Researcher: The target is a DUF3224 domain-containing protein from Faecalibacterium, possibly just one domain of it: MTEHRYQIQVSTQLGMRRGTLTWTEQGSALQGTLHFLHRANPFSGQVCSAGRRAFSGQIQTLVSRIPYQADCVLAGSGLTGTFHTASGDYSIVGEAFGPESTLSEETT

The starting design is a 79-residue minibinder: PLSEEQERRLEALREIFHLAVNYVLEDNPDLRAEAEARRRAGGAEDPEEAYDDDFYRRVYARATRRFRRYMERYLRALA

Here is the predicted structure of the unmutated complex.
């Protein structure tokens, strides 16, 4: 089981806000959580070729939700991508932290 | 009646406004804590009921004031 963790910056029409992406991969499927605006937002998607990941979910707001489709590229320890929403595209830039692409090694 | 383009623009503005509300909550932890408490107590999740609540009206007013310049630009885009 591979776990991915990224600290991200999300740029919207209203400015940049920080968050995190964490997910696990099982074959070509992925499931994870976007922590953004102090909410944990589940998402699911697919592992694609050339380091690409495509996933969808919702960003929780106070009285509503923002559905999105995301396309990201993993390269080295970096992540770049986009949330596609009805209001437009929110760009994503991220950097891996902790266990980056595989399970953490645990030693006693 | 609104065209398809005008309807998409209005939907986009509504989405941006709700995003602005959440930026206000992120910047104001006391307001965010109150919002969470209201949600836990079974408070209104229906926008119609939320609009009648004094707390939500105060949050929306702050969101409008804080992002007025951006709102002006987006309203012009509906012309």
């Amino acid at each position: 089981m591979t776990e991915h963790r990224y600290q991200i910056q999300v740029s919207t029409q209203l400015g940049m806000r920080r968050g995190t992406l964490t997910w696990t991969e099982q074959g070509s499927a992925l499931q994870g959580t976007l922590h953004f605006l102090h909410r944990a937002n589940p998402f699911s998607g697919q592992v694609c070729s050339a380091g690409r990941r495509a996933f969808s979910g919702q960003i929780q707001t106070l009285v509503s939700r923002i559905p999105y489709q995301a396309d990201c590229v993993l390269a080295g320890s970096g992540l770049t991508g986009t949330f596609h929403t009805a209001s437009g595209d929110y760009s994503i830039v991220g950097e891996a932290f902790g266990p980056e692409s595989t399970l953490s090694e645990e030693t006693t | 009646p609104l065209s398809e383009e005008q309807e998409r623009r209005l939907e986009a503005l509504r989405e941006i406004f709700h995003l602005a509300v959440n930026y206000v909550l992120e910047d104001n932890p006391d307001l965010r804590a109150e919002a969470e408490a209201r949600r836990r107590a079974g408070g209104a999740e229906d926008p119609e009921e939320a609009y009648d609540d004094d707390f939500y009206r105060r949050v929306y007013a702050r969101a409008t004031r804080r992002f007025r310049r951006y709102m002006e630009r987006y309203l012009r885009a509906l012309a």

Where does it sit?

Modeller: Its first helix lies across the target's strands and loops. The site includes the target's Thr12 to Gly15, Arg17, Leu37 to Arg39, Thr61 to Pro67, Thr85 to Ser87 and Tyr90. Every structure and outcome here is a prediction from a modelled interface, not a measurement. Each design is compared with the reference, the best so far, initially the starting design.

Researcher: What happens with the binder swaps His18Ile, Asn22Thr, Arg39Gln and Tyr60Phe?

Modeller: Predicted binding is weaker. Ile18 shifts from the target's Thr61 toward Val63 and Ile66. Thr22 gains a hydrogen bond to the target's Thr61, and Gln39 removes a like-charge pairing with the target's Arg39. Both look helpful, so the contacts leave the decline unexplained.

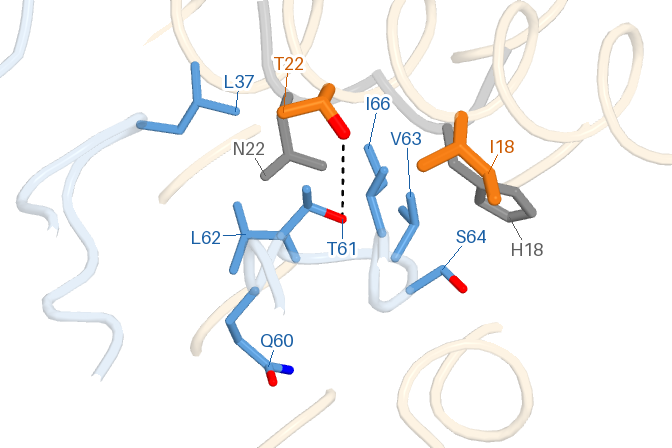
Asn22Thr and His18Ile near the target's Leu37, Thr61 and Ser64, with old side chains gray, new ones orange and target residues blue. In every panel, a dashed line is a polar contact in that particular model; a bond that most other predictions lack is treated as absent in the text.

Researcher: And Glu26Phe, Arg32Gln, Ala50Ile and Tyr56Gln?

Modeller: The modelled interface deteriorates sharply, leaving no reliable placement for the binder. Phenylalanine cannot reproduce Glu26's salt bridge to the target's Arg17, and glutamine is a poorer match than Tyr56 for the target's hydrophobic Leu62 and Val63. Either could contribute.

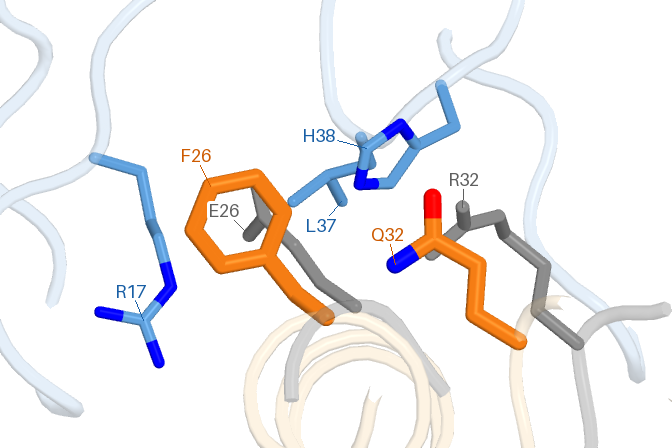
Glu26Phe and Arg32Gln beside the target's Arg17, Leu37 and His38.

Researcher: What about Leu19Glu, Glu36His and Arg39Thr?

Modeller: Computed binding goes far down, and the docking becomes uncertain. In the reference, Leu19 nestles against the target's Thr12, Leu14 and Ile66, where burying a charge is probably costly. Histidine also gives up Glu36's salt bridge to the target's Arg39.

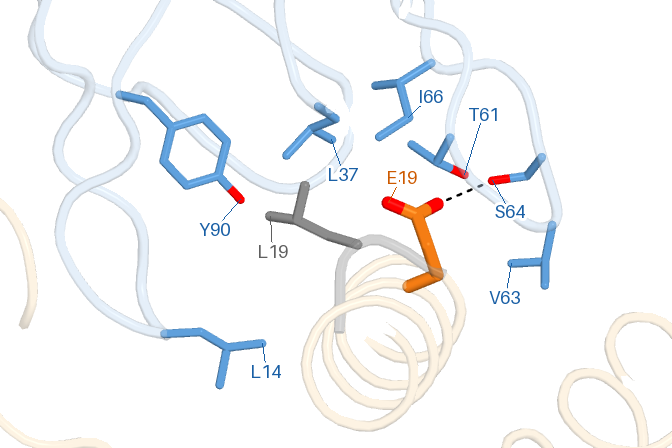
Leu19Glu among the target's Leu14, Leu37, Ile66 and Tyr90.

Researcher: Next, Glu11Arg, Glu15Arg, Asp46Glu and Tyr51Phe?

Modeller: The set is predicted to be neutral, so the reference stays. Arg11 leaves the target's Ala86, and Arg15 lacks Glu15's hydrogen bonds to the target's Thr85 and Ser87. Meanwhile the binder's loop brings Phe51 onto the target's Leu62 and Val63. Either the changes offset each other or those bonds are worth little.

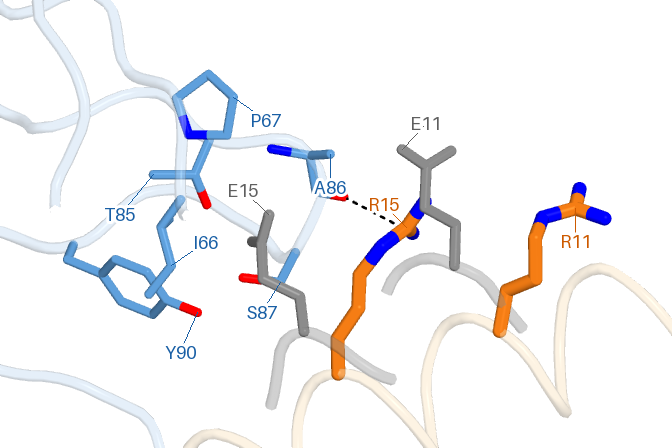
Glu15Arg and Glu11Arg near the target's Thr85, Ala86 and Ser87.

Researcher: How do Val21Glu, Tyr23His and Tyr74Leu fare?

Modeller: They are predicted to be strongly deleterious, and no dependable pose emerges. Tyr23 normally lies against the target's Leu14, Gly15, Arg17 and Leu37, hydrogen bonding to Thr12 and the Gly15 backbone. The smaller, more polar histidine may not fill that space. Glu21 also puts a charge where valine meets the target's Leu62.

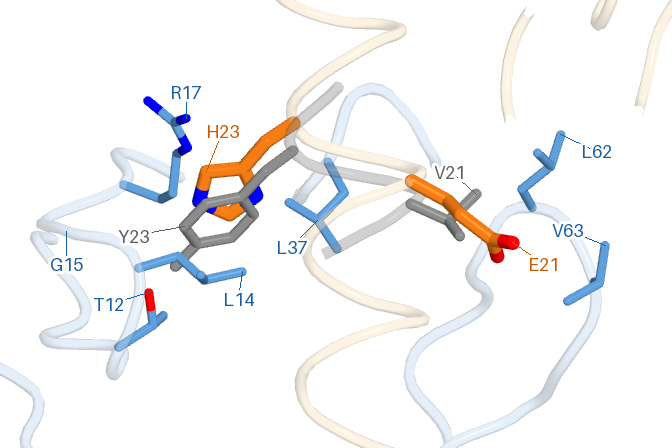
Tyr23His and Val21Glu with the target's Leu14, Arg17, Leu37 and Leu62.

Researcher: And Glu15Asp, Asn22Asp and Tyr23Phe?

Modeller: Predicted binding is about unchanged, and nothing carries forward. Phe23 keeps most of tyrosine's packing without its hydrogen bonds, and Asp15 retains only the target's Ile66. Asp22 gains a salt bridge to the target's Arg39 and a hydrogen bond to its Leu62 backbone, which may compensate.

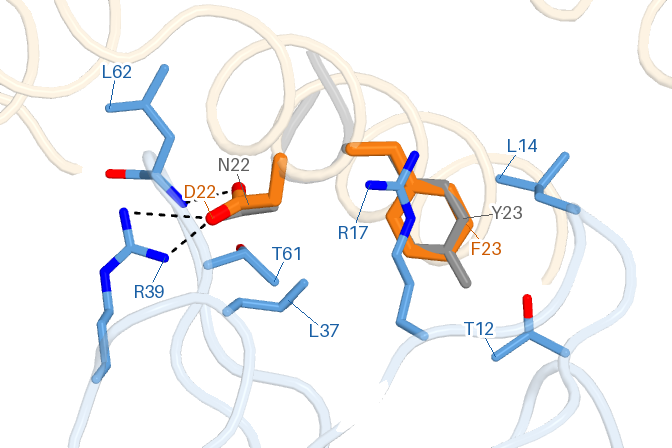
Tyr23Phe and Asn22Asp near the target's Leu14, Arg17, Arg39 and Leu62.

Researcher: What comes of Glu15Gln, Arg32Asp and Tyr70Glu?

Modeller: The modelled interface improves greatly, and this becomes the reference. Gln15 only grazes the target around Ile66 and Ser87. Asp32 hydrogen bonds to the target's His38, where arginine simply rested, and Glu70 still meets the target's Leu14. The binder's Leu19 also reaches the target's Tyr90. Removing an arginine near this basic part of the target may help, but the contacts hardly explain so large a gain.

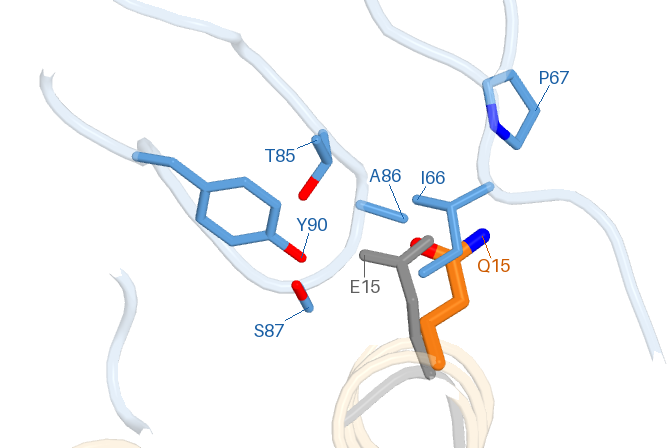
Glu15Gln beside the target's Ile66, Thr85, Ala86 and Ser87.

Researcher: From there, Ala12Leu, Gln15Tyr, His18Trp and Leu19Met?

Modeller: Predicted binding is much weaker, with no trustworthy pose. Ala12 fits against the target's Ser87, His18 against its Thr61 and Ser64, and Leu19 between its Leu14 and Ile66. Bulkier or longer side chains all along this face of the first helix may keep it from seating.

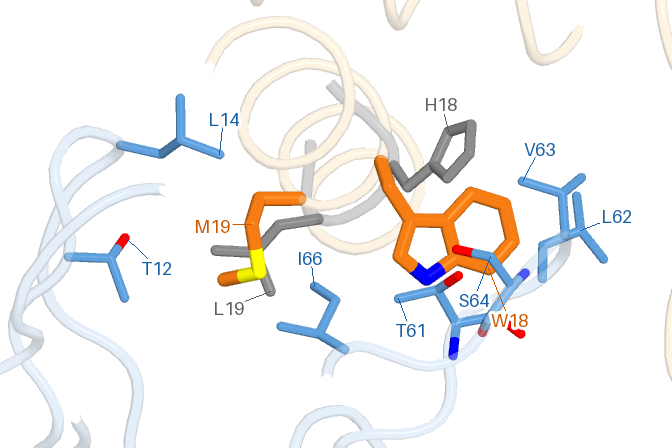
Leu19Met and His18Trp, laid onto the earlier design's pose, near the target's Leu14, Thr61, Ser64 and Ile66.

Researcher: What about Ile16Leu, Asn22Asp, Glu26Asp and Phe67His?

Modeller: Computed binding goes up, and all four enter the reference. Asp22 adds a salt bridge to the target's Arg39. Asp26 keeps the bridge to the target's Arg17 and adds a hydrogen bond to His38. His67 touches the target's Leu14 as phenylalanine did, but also bonds to its backbone. Leu16 stays on the target's Gln13 and Ser87. The added polar pairings plausibly help, though none is tested alone.

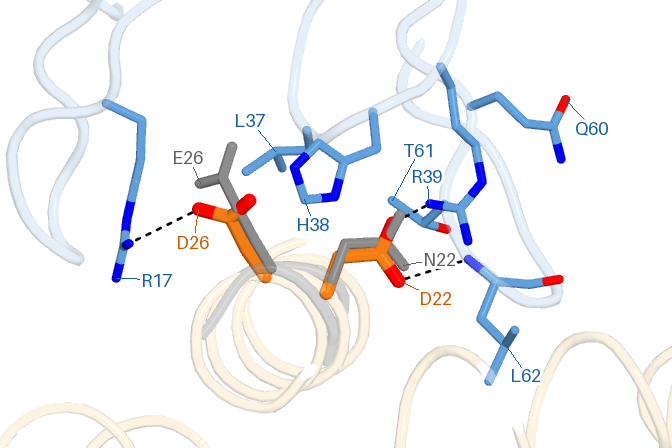
Asn22Asp and Glu26Asp facing the target's Arg17, His38, Arg39 and Leu62.

Researcher: And His18Ser, Tyr23Asn and Asp26Asn?

Modeller: This combination is predicted to be highly deleterious. Asn23 bonds to the target's Leu14 backbone but loses the ring's broad packing. Uncharged Asn26 gives up the target's Arg17 and His38, and the binder's Asp27 loses its bridge to Arg17 too. Ser18's hydrogen bond to the target's Ser64 apparently cannot make up for that.

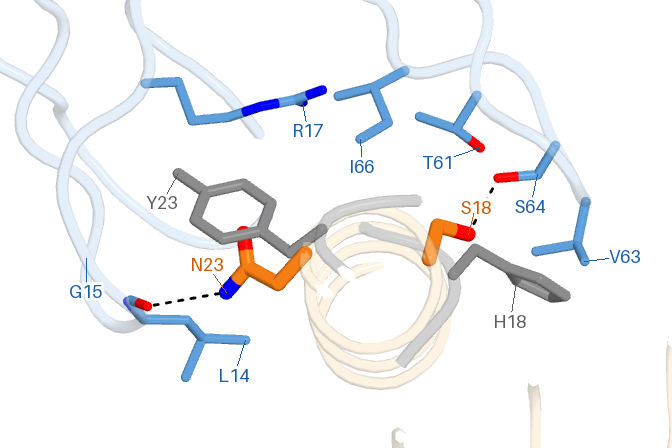
Tyr23Asn and His18Ser near the target's Leu14, Arg17, Thr61 and Ser64.

Researcher: What do Asp32Tyr and Glu70Tyr do?

Modeller: They are predicted to be beneficial, and both are kept. Tyr32 rests against the target's His38, which aspartate by now only brushes. The restored Tyr70 covers the target's Gln13 as well as Leu14. Broad rings probably bury these surfaces better than acids do, which suggests Glu70 did not drive the earlier gain.

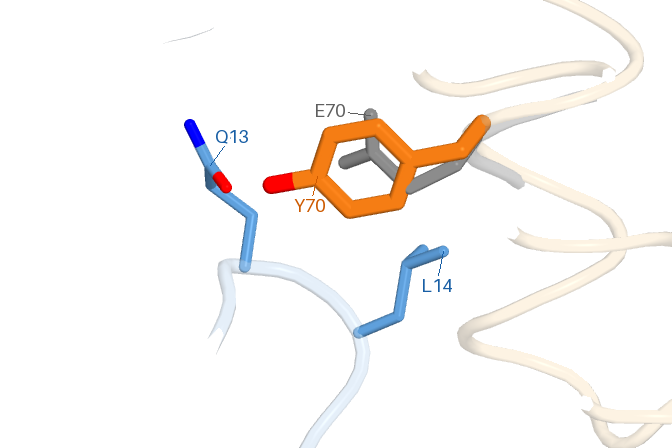
Glu70Tyr beside the target's Gln13 and Leu14.

Researcher: Then Tyr51Ile, Phe55Ile and His67Tyr?

Modeller: The modelled interface deteriorates badly. The rings of Tyr51 and Phe55 cover the target's Leu62, with Tyr51 also on Val63, and neither isoleucine holds a contact. Reach seems to matter as well as hydrophobicity. Tyr67 still touches the target's Leu14 but loses histidine's bond to its backbone.

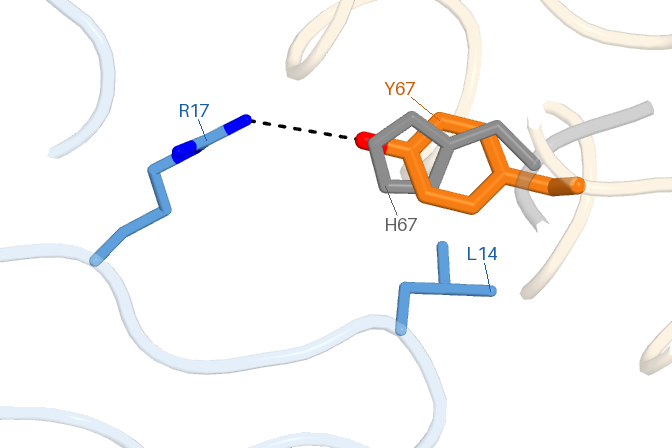
His67Tyr near the target's Leu14 and Arg17.

Researcher: How about Asp22Glu, Arg39Pro and Glu48Lys?

Modeller: Computed binding goes down. Glu22 preserves aspartate's contacts, so the other swaps are likelier causes. In this reference the binder's Arg39 bonds to the target's Leu62 backbone; proline loses that and may distort the second helix. Lys48 also drops glutamate's contact with the target's Val63.

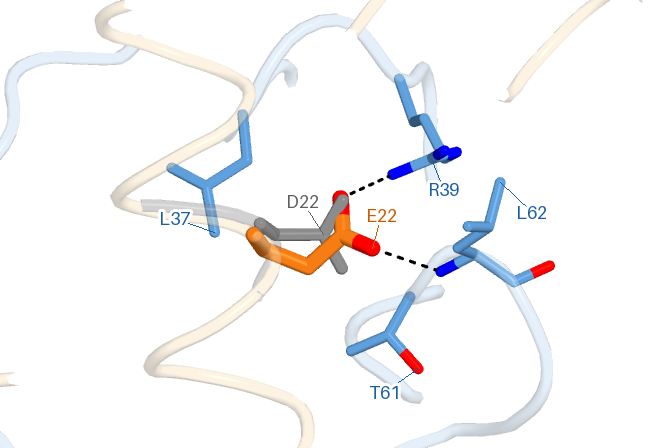
Asp22Glu with the target's Arg39, Thr61 and Leu62.

Researcher: And His18Leu, Tyr23Phe, Val24Thr and Glu49Asp?

Modeller: Predicted binding is weaker. Leu18 trades the target's Thr61 for Val63. Phe23 keeps the ring's packing but lacks the hydroxyl's bond to the target's Thr12. Binder positions 24 and 49 make no lasting contact before or after. The hydroxyl may contribute, although phenylalanine appeared earlier in a neutral design.

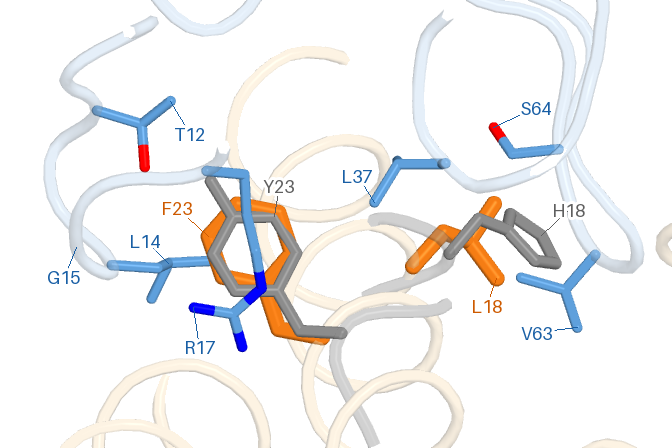
Tyr23Phe and His18Leu near the target's Thr12, Leu14, Val63 and Ser64.

Researcher: What of Ala12Glu, Arg39Met, Phe55Met and Arg66Lys?

Modeller: Together they are predicted to be deleterious. Glu12 still meets the target's Ser87, and Lys66 reproduces arginine's contacts with its Gln13 and Leu14. The clearer changes surround the target's Leu62: Met39 touches it without bonding to its backbone, and Met55 loses it altogether. That looser hold may be the cost.

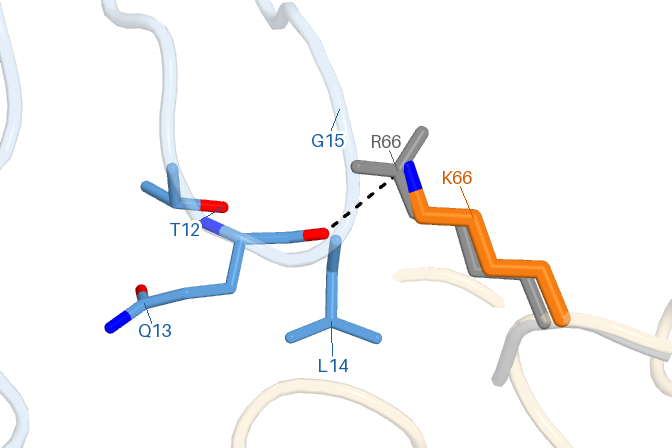
Arg66Lys beside the target's Gln13, Leu14 and Gly15.

Researcher: Next, Leu19Lys, Tyr32Ile and Arg39Lys?

Modeller: Computed binding goes steeply down. Lys19 bonds to the target's Tyr90 but abandons Thr12 and Ile66. As with glutamate, a charge seems ill suited to this hydrophobic spot. Lys39 exchanges the bond to the target's Leu62 backbone for likely repulsion from the target's Arg39, while Ile32 keeps contact with the target's His38.

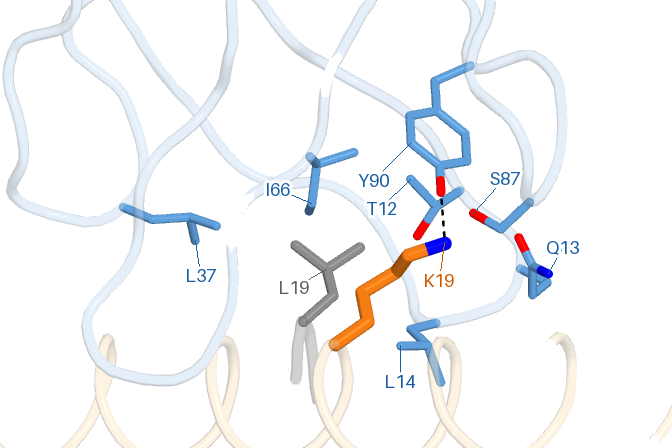
Leu19Lys among the target's Thr12, Leu14, Ile66 and Tyr90.

Researcher: And Leu25Pro with Tyr70Ser?

Modeller: Predicted binding is far weaker, and the binder finds no convincing position. Leu25 leans on the target's Leu62 from the first helix, which proline would probably kink. Serine is also too small to replace Tyr70's cover over the target's Gln13 and Leu14.

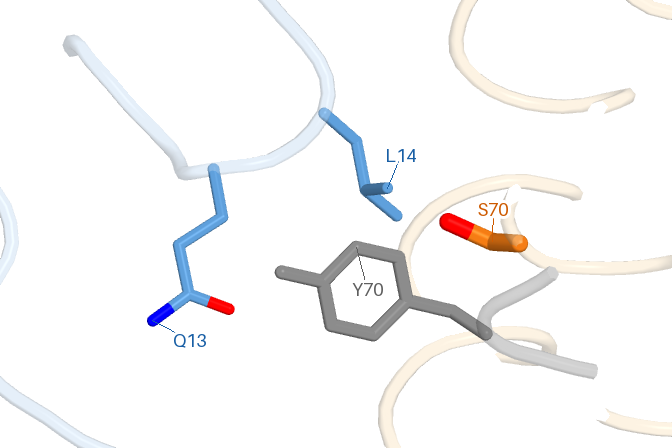
Tyr70Ser near the target's Gln13 and Leu14.

Researcher: What happens with Leu16Phe, Glu48Lys and Tyr51Asn?

Modeller: The modelled interface deteriorates markedly. Phe16 extends leucine's contacts to the target's Leu14 and Tyr90, yet the binder's Leu19 loses the target's Thr12, possibly through crowding. Lys48 and Asn51 both leave the target's Val63, and neither Asn51 nor the binder's Phe55 holds the target's Leu62. Uncovering that loop could outweigh the added packing.

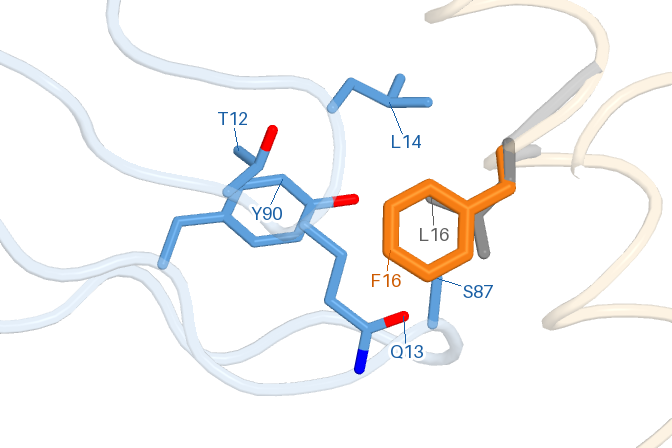
Leu16Phe with the target's Gln13, Leu14, Ser87 and Tyr90.

Researcher: And His18Leu with Glu48Ala?

Modeller: Computed binding holds about level, so the reference stays. Leu18 moves from the target's Thr61 and Ser64 onto Val63. Ala48 replaces glutamate's packing on that valine with a backbone-to-backbone hydrogen bond. Both positions seem to allow some variation, unless the effects cancel.

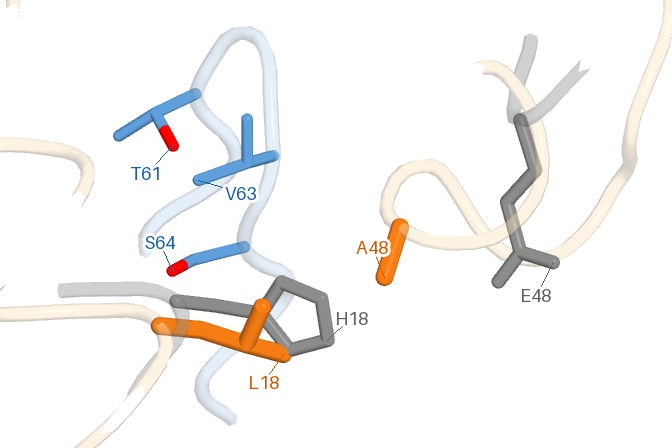
His18Leu and Glu48Ala near the target's Thr61, Val63 and Ser64.

Researcher: Which design is best overall?

Modeller: The reference that took up Asp32Tyr and Glu70Tyr. Relative to the start it carries Glu15Gln, Ile16Leu, Asn22Asp, Glu26Asp, Arg32Tyr and Phe67His. Its predicted binding is much stronger, and its interface is modelled with confidence: PLSEEQERRLEALRQLFHLAVDYVLDDNPDLYAEAEARRRAGGAEDPEEAYDDDFYRRVYARATRRHRRYMERYLRALA

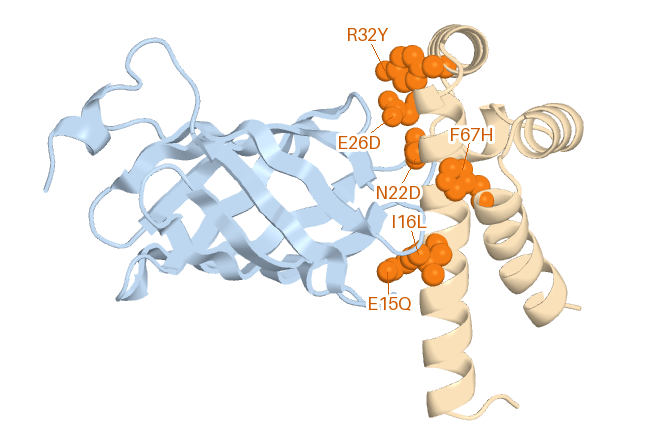
The final complex, with the target pale blue, the binder pale orange and side chains that differ from the start as orange spheres.

Researcher: So what does this target want from a binder?

Modeller: The swaps come in groups, so individual preferences are inferences. The predictions favor an intact first helix with leucine at 19, against the target's Leu14 and Ile66, and a large ring at 23, preferably tyrosine, between its Leu14, Arg17 and Leu37. They favor acids alongside: the binder's Asp22 for the target's Arg39, and its Asp26 and Asp27 for the target's Arg17.

Around that core, they favor the binder's Leu25, Tyr51 and Phe55 covering the target's Leu62 and Val63 loop, with the binder's Arg39 bonding to the loop's backbone. The binder's Tyr32 suits the target's His38, and its His67 and Tyr70 suit the target's Gln13 and Leu14. Glutamine at binder position 15 accompanies the large predicted gain, though acids and arginine also appear workable there.

The predictions argue against a charge at binder position 19, smaller polar residues at 23, losing the acid at 26, and giving up the rings at 51 and 55. They also discourage proline in the contacting helices and piling bulk onto positions 12, 15 and 18 together.